The starting design was a 113-residue nanobody directed at a mitochondrial import inner membrane translocase subunit from Lichtheimia. Structures and outcomes were computed rather than measured, so every binding effect is a prediction.

Target sequence: MADGEQGLPGGLGGVSTDPTTPKQTVDDYLKQYGGPNSALSKNCDPECSAAADEQKRQECYKTCIKAIAPLMDLPEPQF

Starting nanobody: DVQLVESGGGLVQPGGSLRLSCAASESIAGVMMLAWYRQGPGEQRELVAVIFSNGNTQYADSVKGRFTISRDNAKNMVYLLMSNLRPEDTAVYYCNRIEHEPWGQGTQVTVSS

The two are predicted to dock like this:
């Protein structure tokens, strides 16, 4: 009964484990469109990786991605 | 919140240059992302350039190589230097924080021979 079916926890209690949520995360977007030398990572990582807490880090990345995505012809994030 | 007021627009011929200014009511040193947007007649407002607090910049492809965004934290100013202007650059230009309201009145740039 520990499998992830129907949204049950699979040992990922500190991360969103709700597979029915339609919104993508910052980390999902960065995995798909970011990279070590991408403009997305080069601009967002220095600004956002030093944030004081996770809430501020998430807001920083959300704002940075929304700014950069239209300039890079990337899909609008669905956060 | 920081209030931002645009100025420096005007009428210029194709190939010309113009520098827009954006005066902030408070220190911009803590503002991580500042931007110029533009809105042409009957068009949606589009992002033109972004400058980060660390000095990094990004531009829309349509203006890359022609426009330069800069910030002067000591003077609380953001600038957009526009070079090699084209008629399609005609728009009202706005300075703002990313996805922040309200918008100012903007400054009109008209490129026409």
């Amino acid at each position: 009964m520990a499998d992830g079916e129907q949204g049950l926890p699979g040992g990922l209690g500190g991360v969103s484990t709700d597979p029915t949520t339609p919104k993508q995360t910052v980390d999902d977007y960065l995995k798909q469109y970011g990279g070590p030398n991408s403009a997305l990572s080069k601009n967002c990582d220095p600004e956002c990786s030093a944030a004081a807490d996770e809430q501020k880090r998430q807001e920083c990345y959300k704002t940075c991605i929304k700014a950069i995505a239209p300039l890079m012809d990337l899909p609008e994030p669905q956060f | 919140d920081v209030q931002l007021v645009e100025s420096g627009g005007g009428l210029v011929q194709p190939g010309g240059s113009l520098r827009l200014s954006c005066a902030a009511s408070e220190s911009i040193a803590g503002v991580m992302m500042l931007a110029w947007y533009r809105q042409g007649p009957g068009e949606q407002r589009e992002l033109v350039a972004v400058i980060f607090s660390n000095g990094n910049t990004q531009y829309a492809d349509s203006v890359k190589g022609r426009f330069t965004i800069s910030r002067d934290n000591a003077k609380n100013m953001v600038y957009l230097l526009m070079s090699n202007l084209r008629p399609e650059d005609t728009a009202v230009y706005y300075c703002n924080r990313i996805e922040h309201e309200p918008w100012g009145q903007g400054t009109q740039v008209t490129v026409s021979s």

Residues are numbered sequentially along each chain, not by an antibody scheme. The nanobody lay against a helical surface, with CDR2 making hydrogen bonds to target Glu47 and the backbone of Lys42. CDR1 touched target Glu47, Cys60, Thr63 and Cys64, while CDR3 met Thr63, Lys66 and Ala67. Binder Leu47 and Val50 rested on target Leu71. Each variant was built on and compared with the best design so far, called the reference. Mutations always refer to the binder.

The first variant changed Gln58 to His in CDR2, where glutamine packed against target Asn43 and Ile68. It ranked worse. No reliable pose emerged, leaving the cause unclear.

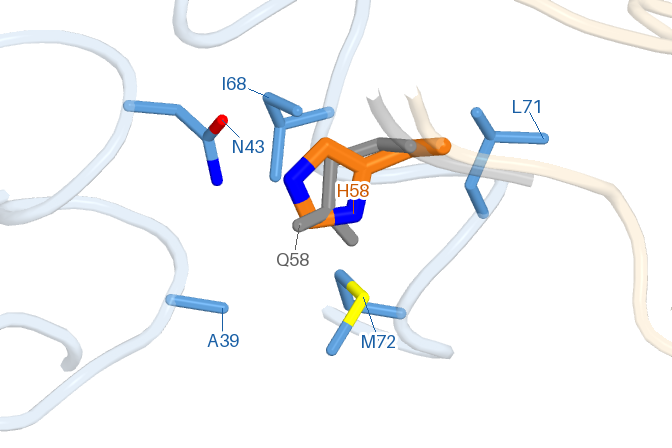
Gln58 to His near target Asn43, Ile68 and Leu71, with the old side chain gray, the new one orange and target residues blue. Here and below, any dashes link polar atoms that lie close in one sampled model; some don't hold up in repeat predictions, and the text doesn't count them.

The same glutamine was next replaced with an aromatic phenol, Gln58 to Tyr. This was predicted to be tolerated, ranking about level with the reference, which was retained. Tyrosine hydrogen-bonded to target Asn43 and reached Ala39, Leu71 and Met72, but hydrogen bonds from binder Ser53 and Asn54 to target Glu47 disappeared. The gains and losses may have canceled.

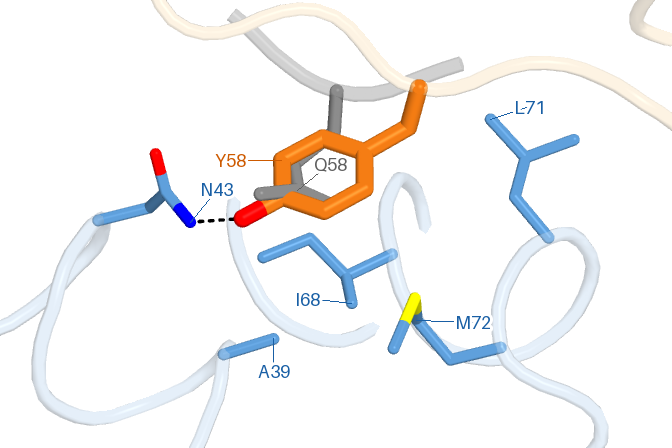
Gln58 to Tyr with target Ala39, Asn43, Ile68, Leu71 and Met72.

Asn56 to Asp in CDR2 was combined with Glu99 to Arg in CDR3. Asn56 had hydrogen-bonded to the backbone of target Lys42, and Glu99 had formed a salt bridge with Lys66. The variant was a poorer predicted binder and had no dependable pose. Aspartate lacks the amide's hydrogen-bond donor and arginine could repel Lys66, but the two effects could not be separated.

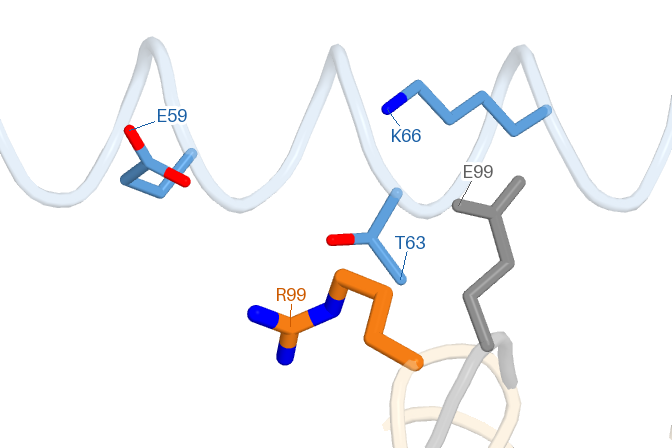
Glu99 to Arg near target Glu59, Thr63 and Lys66, with the variant laid onto the earlier design's pose.

Another variant paired Phe52 to Leu with Asn54 to Gln, both in CDR2. Phe52 lay against target Asn43, Glu47, Cys64 and Ile68, and the Asn54 backbone bonded to Glu47. The pair ranked better and became the reference. Leu52 kept its predecessor's contacts apart from Cys64, while Gln54 retained the backbone bond and packed on Pro46 and Glu47. Binder Met33 gained contact with Glu47 as Met32 withdrew from it and from Cys60. The loop may have seated more comfortably, although neither mutation could be credited alone.

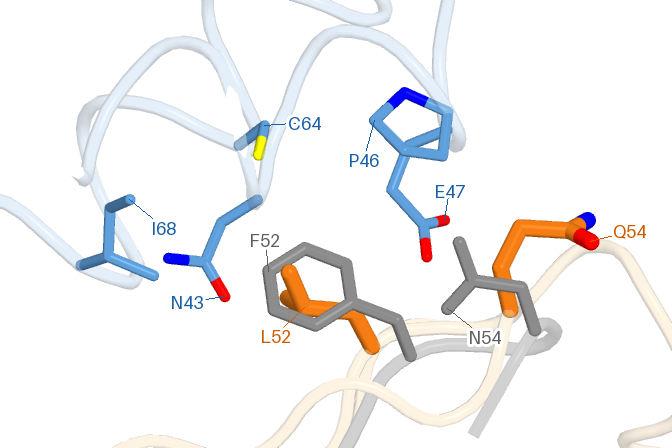
Phe52 to Leu and Asn54 to Gln with target Asn43, Pro46, Glu47, Cys64 and Ile68.

Leu52 to Met then altered the side chain touching target Asn43, Glu47 and Ile68. The mutation was expected to hurt. Methionine additionally reached Cys64, but binder Met33, Gln58 and Ile98 lost contact with target Glu47, Asn43 and Thr63, respectively. The longer chain may have unsettled the surrounding packing.

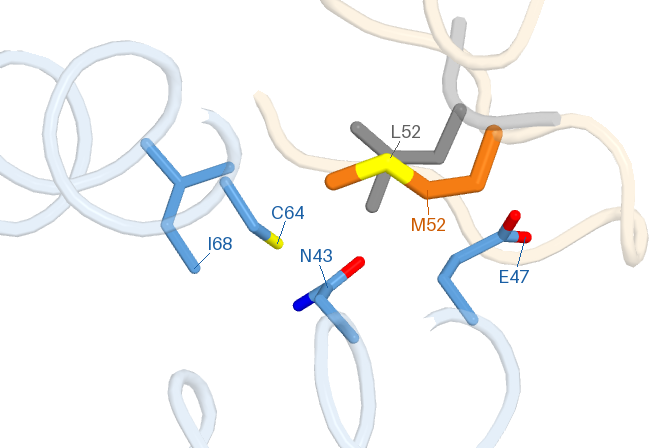
Leu52 to Met with target Asn43, Glu47, Cys64 and Ile68.

Ser53 to Thr added a methyl group to a CDR2 residue that bonded to target Glu47 through both backbone and hydroxyl. The result was a better predicted binder, which became the reference. Threonine kept the same hydrogen bonds, so the contacts did not explain the gain. Its branched side chain may have steadied the hydroxyl against the carboxylate.

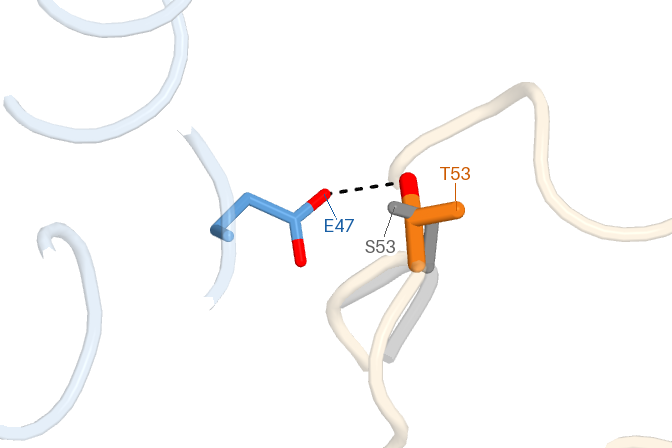
Ser53 to Thr beside target Glu47, with the old binder laid onto the new pose.

In this reference, Leu52 touched target Asn43, Glu47 and Cys64. Changing Leu52 to Tyr was predicted to be highly damaging. The variant could not be placed with confidence, possibly because the large ring and its hydroxyl were hard to accommodate between the target's helices.

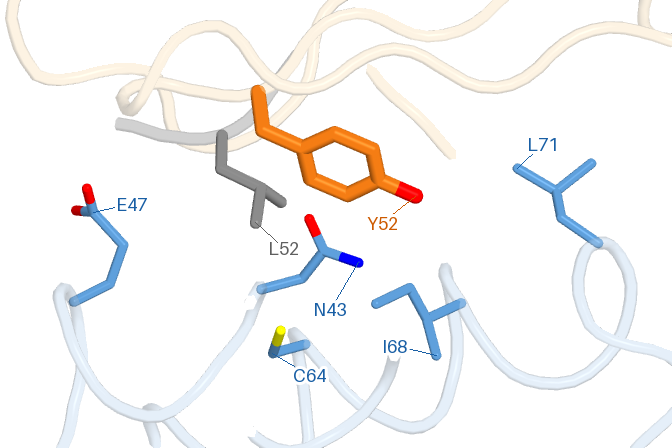
Leu52 to Tyr with target Asn43, Glu47, Cys64, Ile68 and Leu71.

Glu101 to Arg reversed the charge of a CDR3 residue that had no consistent target contact. This variant ranked worse. Arginine found no steady partner either, and binder Asp61 no longer lay near the like-charged target Asp73. Neither observation accounted for the decline.

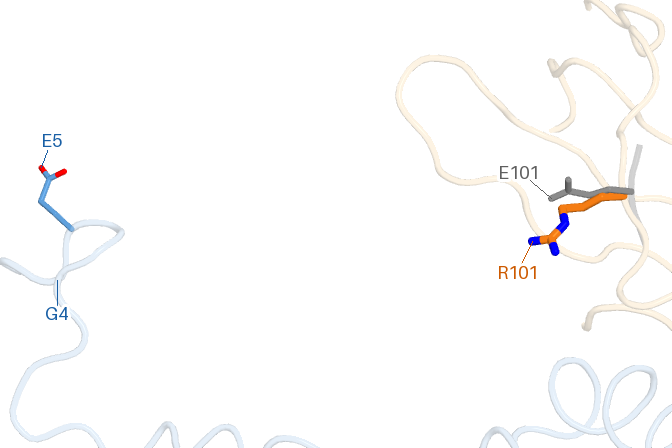
Glu101 to Arg with target Gly4 and Glu5.

Asn56 to Ser shortened the residue bonded to the backbone of target Lys42. A poorer predicted binder resulted. Serine only grazed Asn43, suggesting that it was too short to replace the amide's hydrogen bond.

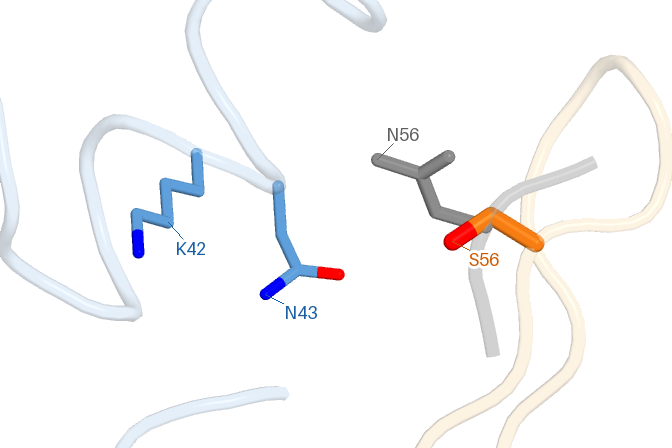
Asn56 to Ser with target Lys42 and Asn43.

Gln58 to Tyr was tested on the current reference, in which glutamine hydrogen-bonded to target Asn43 and packed against it and Ile68. Here the mutation ranked far worse. Tyrosine preserved those interactions and added Leu71 and Met72, so the contacts offered no explanation. Its earlier neutral result suggested that tolerance of the ring depended on the rest of CDR2.

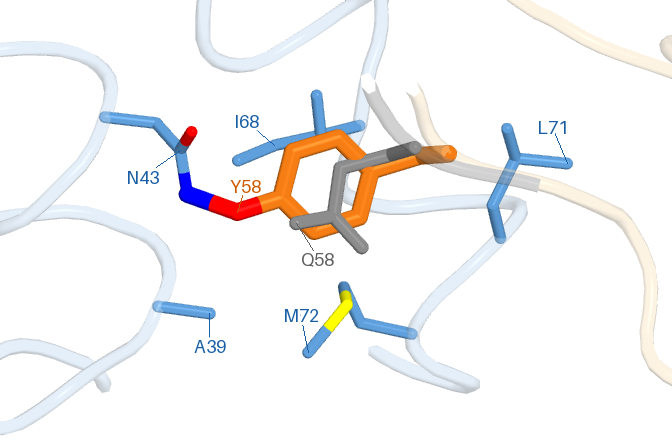
Gln58 to Tyr with target Ala39, Asn43, Ile68, Leu71 and Met72.

Leu52 to Met was then combined with Gln54 to Gly. Leucine had touched target Asn43, Glu47 and Cys64, while glutamine packed on Glu47 and bonded to it through the backbone. Together the mutations were expected to hurt substantially. Met52 traded Cys64 for Ile68, Gly54 kept only the backbone bond, and the Thr53 side chain lost its bond to Glu47. A looser loop was a plausible cause, though methionine alone had already been unfavorable.

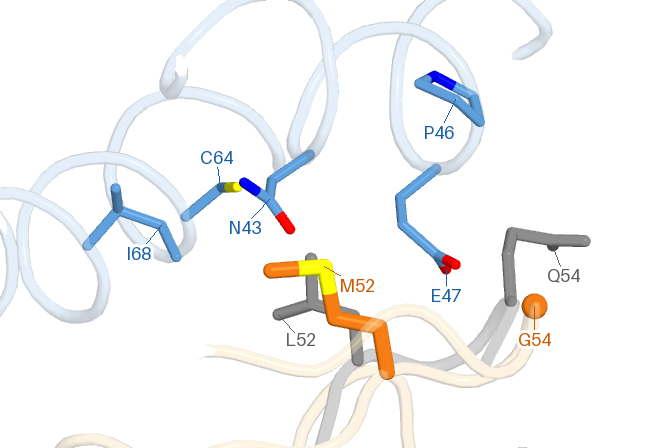
Leu52 to Met and Gln54 to Gly with target Asn43, Pro46, Glu47, Cys64 and Ile68.

Leu52 to Phe and Gln54 to Asn restored the starting residues at the same positions around target Glu47, with Thr53 still between them. The variant was a much poorer predicted binder. Phenylalanine added contact with Ile68, but asparagine lost the backbone bond and merely brushed Pro46 and Glu47. Binder Met33 also left Glu47, while Met32 regained Cys60. A weaker hold on Glu47 may have explained the preference for the leucine and glutamine pair.

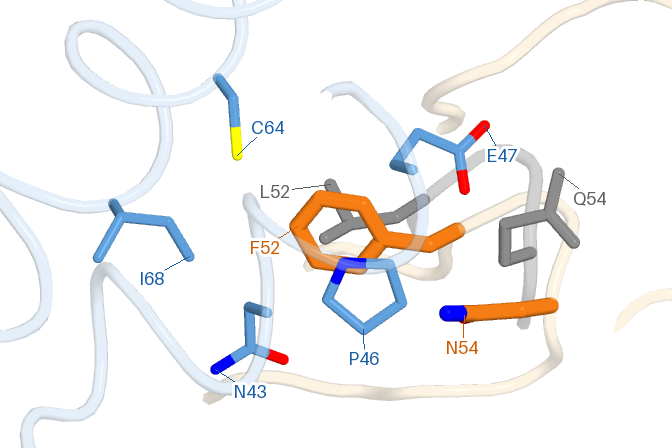
Leu52 to Phe and Gln54 to Asn with target Asn43, Pro46, Glu47, Cys64 and Ile68.

Gln58 to Glu placed a charge on the residue that bonded to target Asn43 and packed on Ile68. This was predicted to be advantageous, and the variant became the reference. Glutamate kept those interactions and also touched Met72. Its carboxylate may have accepted the hydrogen bond from Asn43 more effectively, without the bulk of a ring.

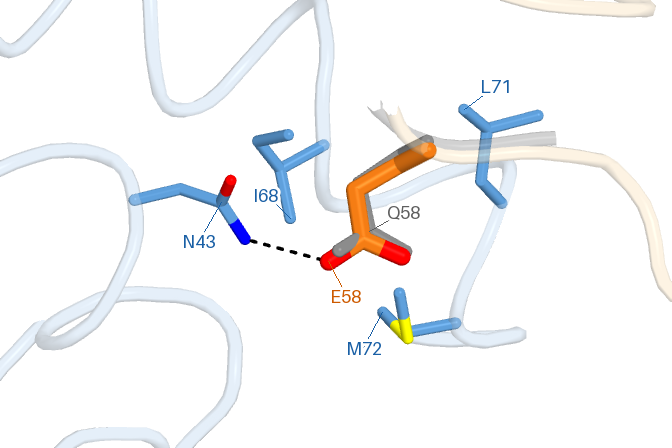
Gln58 to Glu with target Asn43, Ile68, Leu71 and Met72.

With Glu58 in place, Leu52 packed on target Asn43 and Glu47. Leu52 to Tyr ranked far worse on this background too. Again no credible pose was found, consistent with a poor fit for tyrosine.

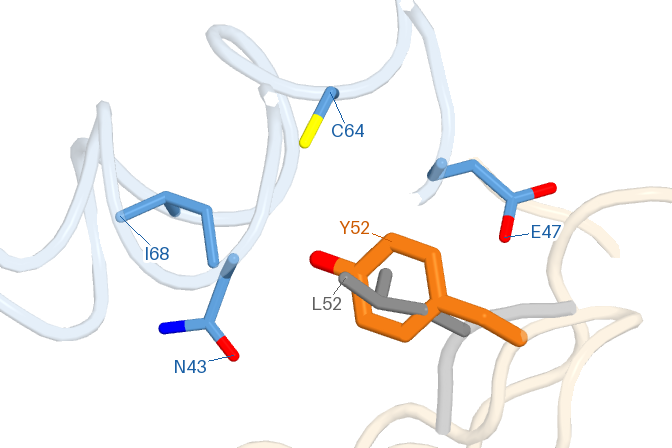
Leu52 to Tyr with target Asn43, Glu47, Cys64 and Ile68.

In CDR1, Met33 to Tyr replaced a flexible side chain lying on target Glu47, Thr63 and Cys64. The prediction was that this would be strongly damaging. Tyrosine gained a hydrogen bond to Glu47 and reached Ala67, but binder Leu47, Thr53 and Glu58 lost packing against target Ala67, Glu47 and Ile68, respectively. The rigid ring probably shifted neighboring residues out of their favored positions.

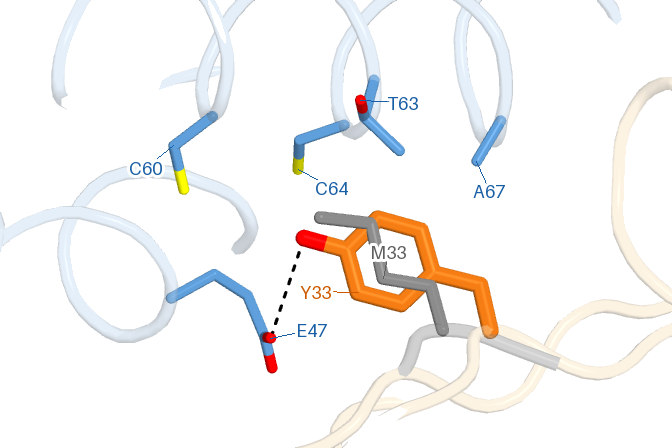
Met33 to Tyr with target Glu47, Cys60, Thr63, Cys64 and Ala67.

Leu52 to Met was also applied to this reference, replacing the leucine against target Asn43 and Glu47. It gave a markedly poorer predicted binder. Methionine extended to Cys64 and Ile68, while binder Asn56 lost a hydrogen bond to target Asn43, Gln54 lost packing on Glu47, and Leu47 left Pro70. As before, its extra reach appeared to come at the expense of other contacts.

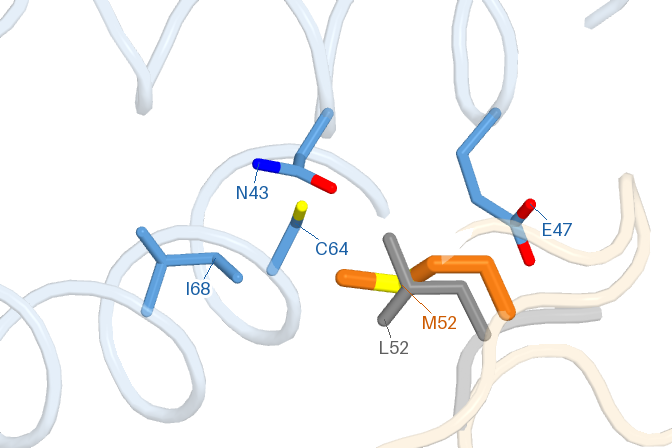
Leu52 to Met with target Asn43, Glu47, Cys64 and Ile68.

The best design overall carried Phe52 to Leu, Ser53 to Thr, Asn54 to Gln and Gln58 to Glu, all in CDR2. It ranked far better than the start, and its interface was modeled with confidence.

Final nanobody: DVQLVESGGGLVQPGGSLRLSCAASESIAGVMMLAWYRQGPGEQRELVAVILTQGNTEYADSVKGRFTISRDNAKNMVYLLMSNLRPEDTAVYYCNRIEHEPWGQGTQVTVSS

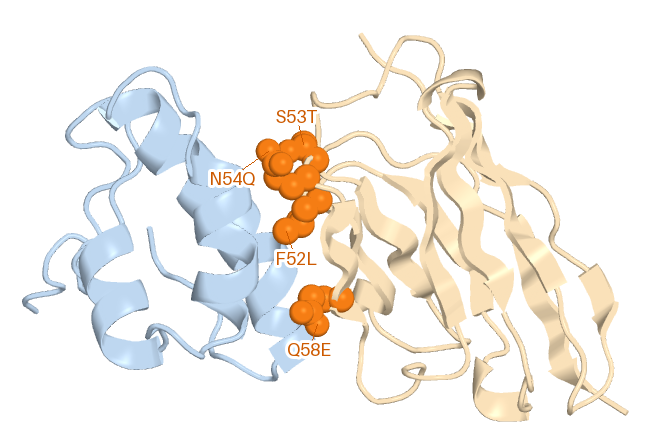
The final complex, with the target pale blue, the binder pale orange and side chains that differ from the start shown as orange spheres.

The predictions favored a binder whose CDR2 held target Glu47 and Asn43. That called for a compact, branched hydrophobe at binder position 52, threonine at 53 and glutamine at 54, the last supported only by paired mutations. An amide at 56 reached the Lys42 backbone and Asn43, while glutamate at 58 bonded to Asn43 and lay along Ile68 and Met72. Flexible Met33 was preferred to tyrosine against Glu47, Thr63 and Cys64. Binder Leu47, Val50 and Ile98 covered the largely nonpolar stretch from target Ala67 to Leu71, although they were never varied.

The predictions argued against methionine or tyrosine at 52, rings at 58, serine at 56 and arginine at 101, as well as Asp56 combined with Arg99. Additional contacts at one position were generally not favored when they came with a weaker hold on target Glu47 or Asn43.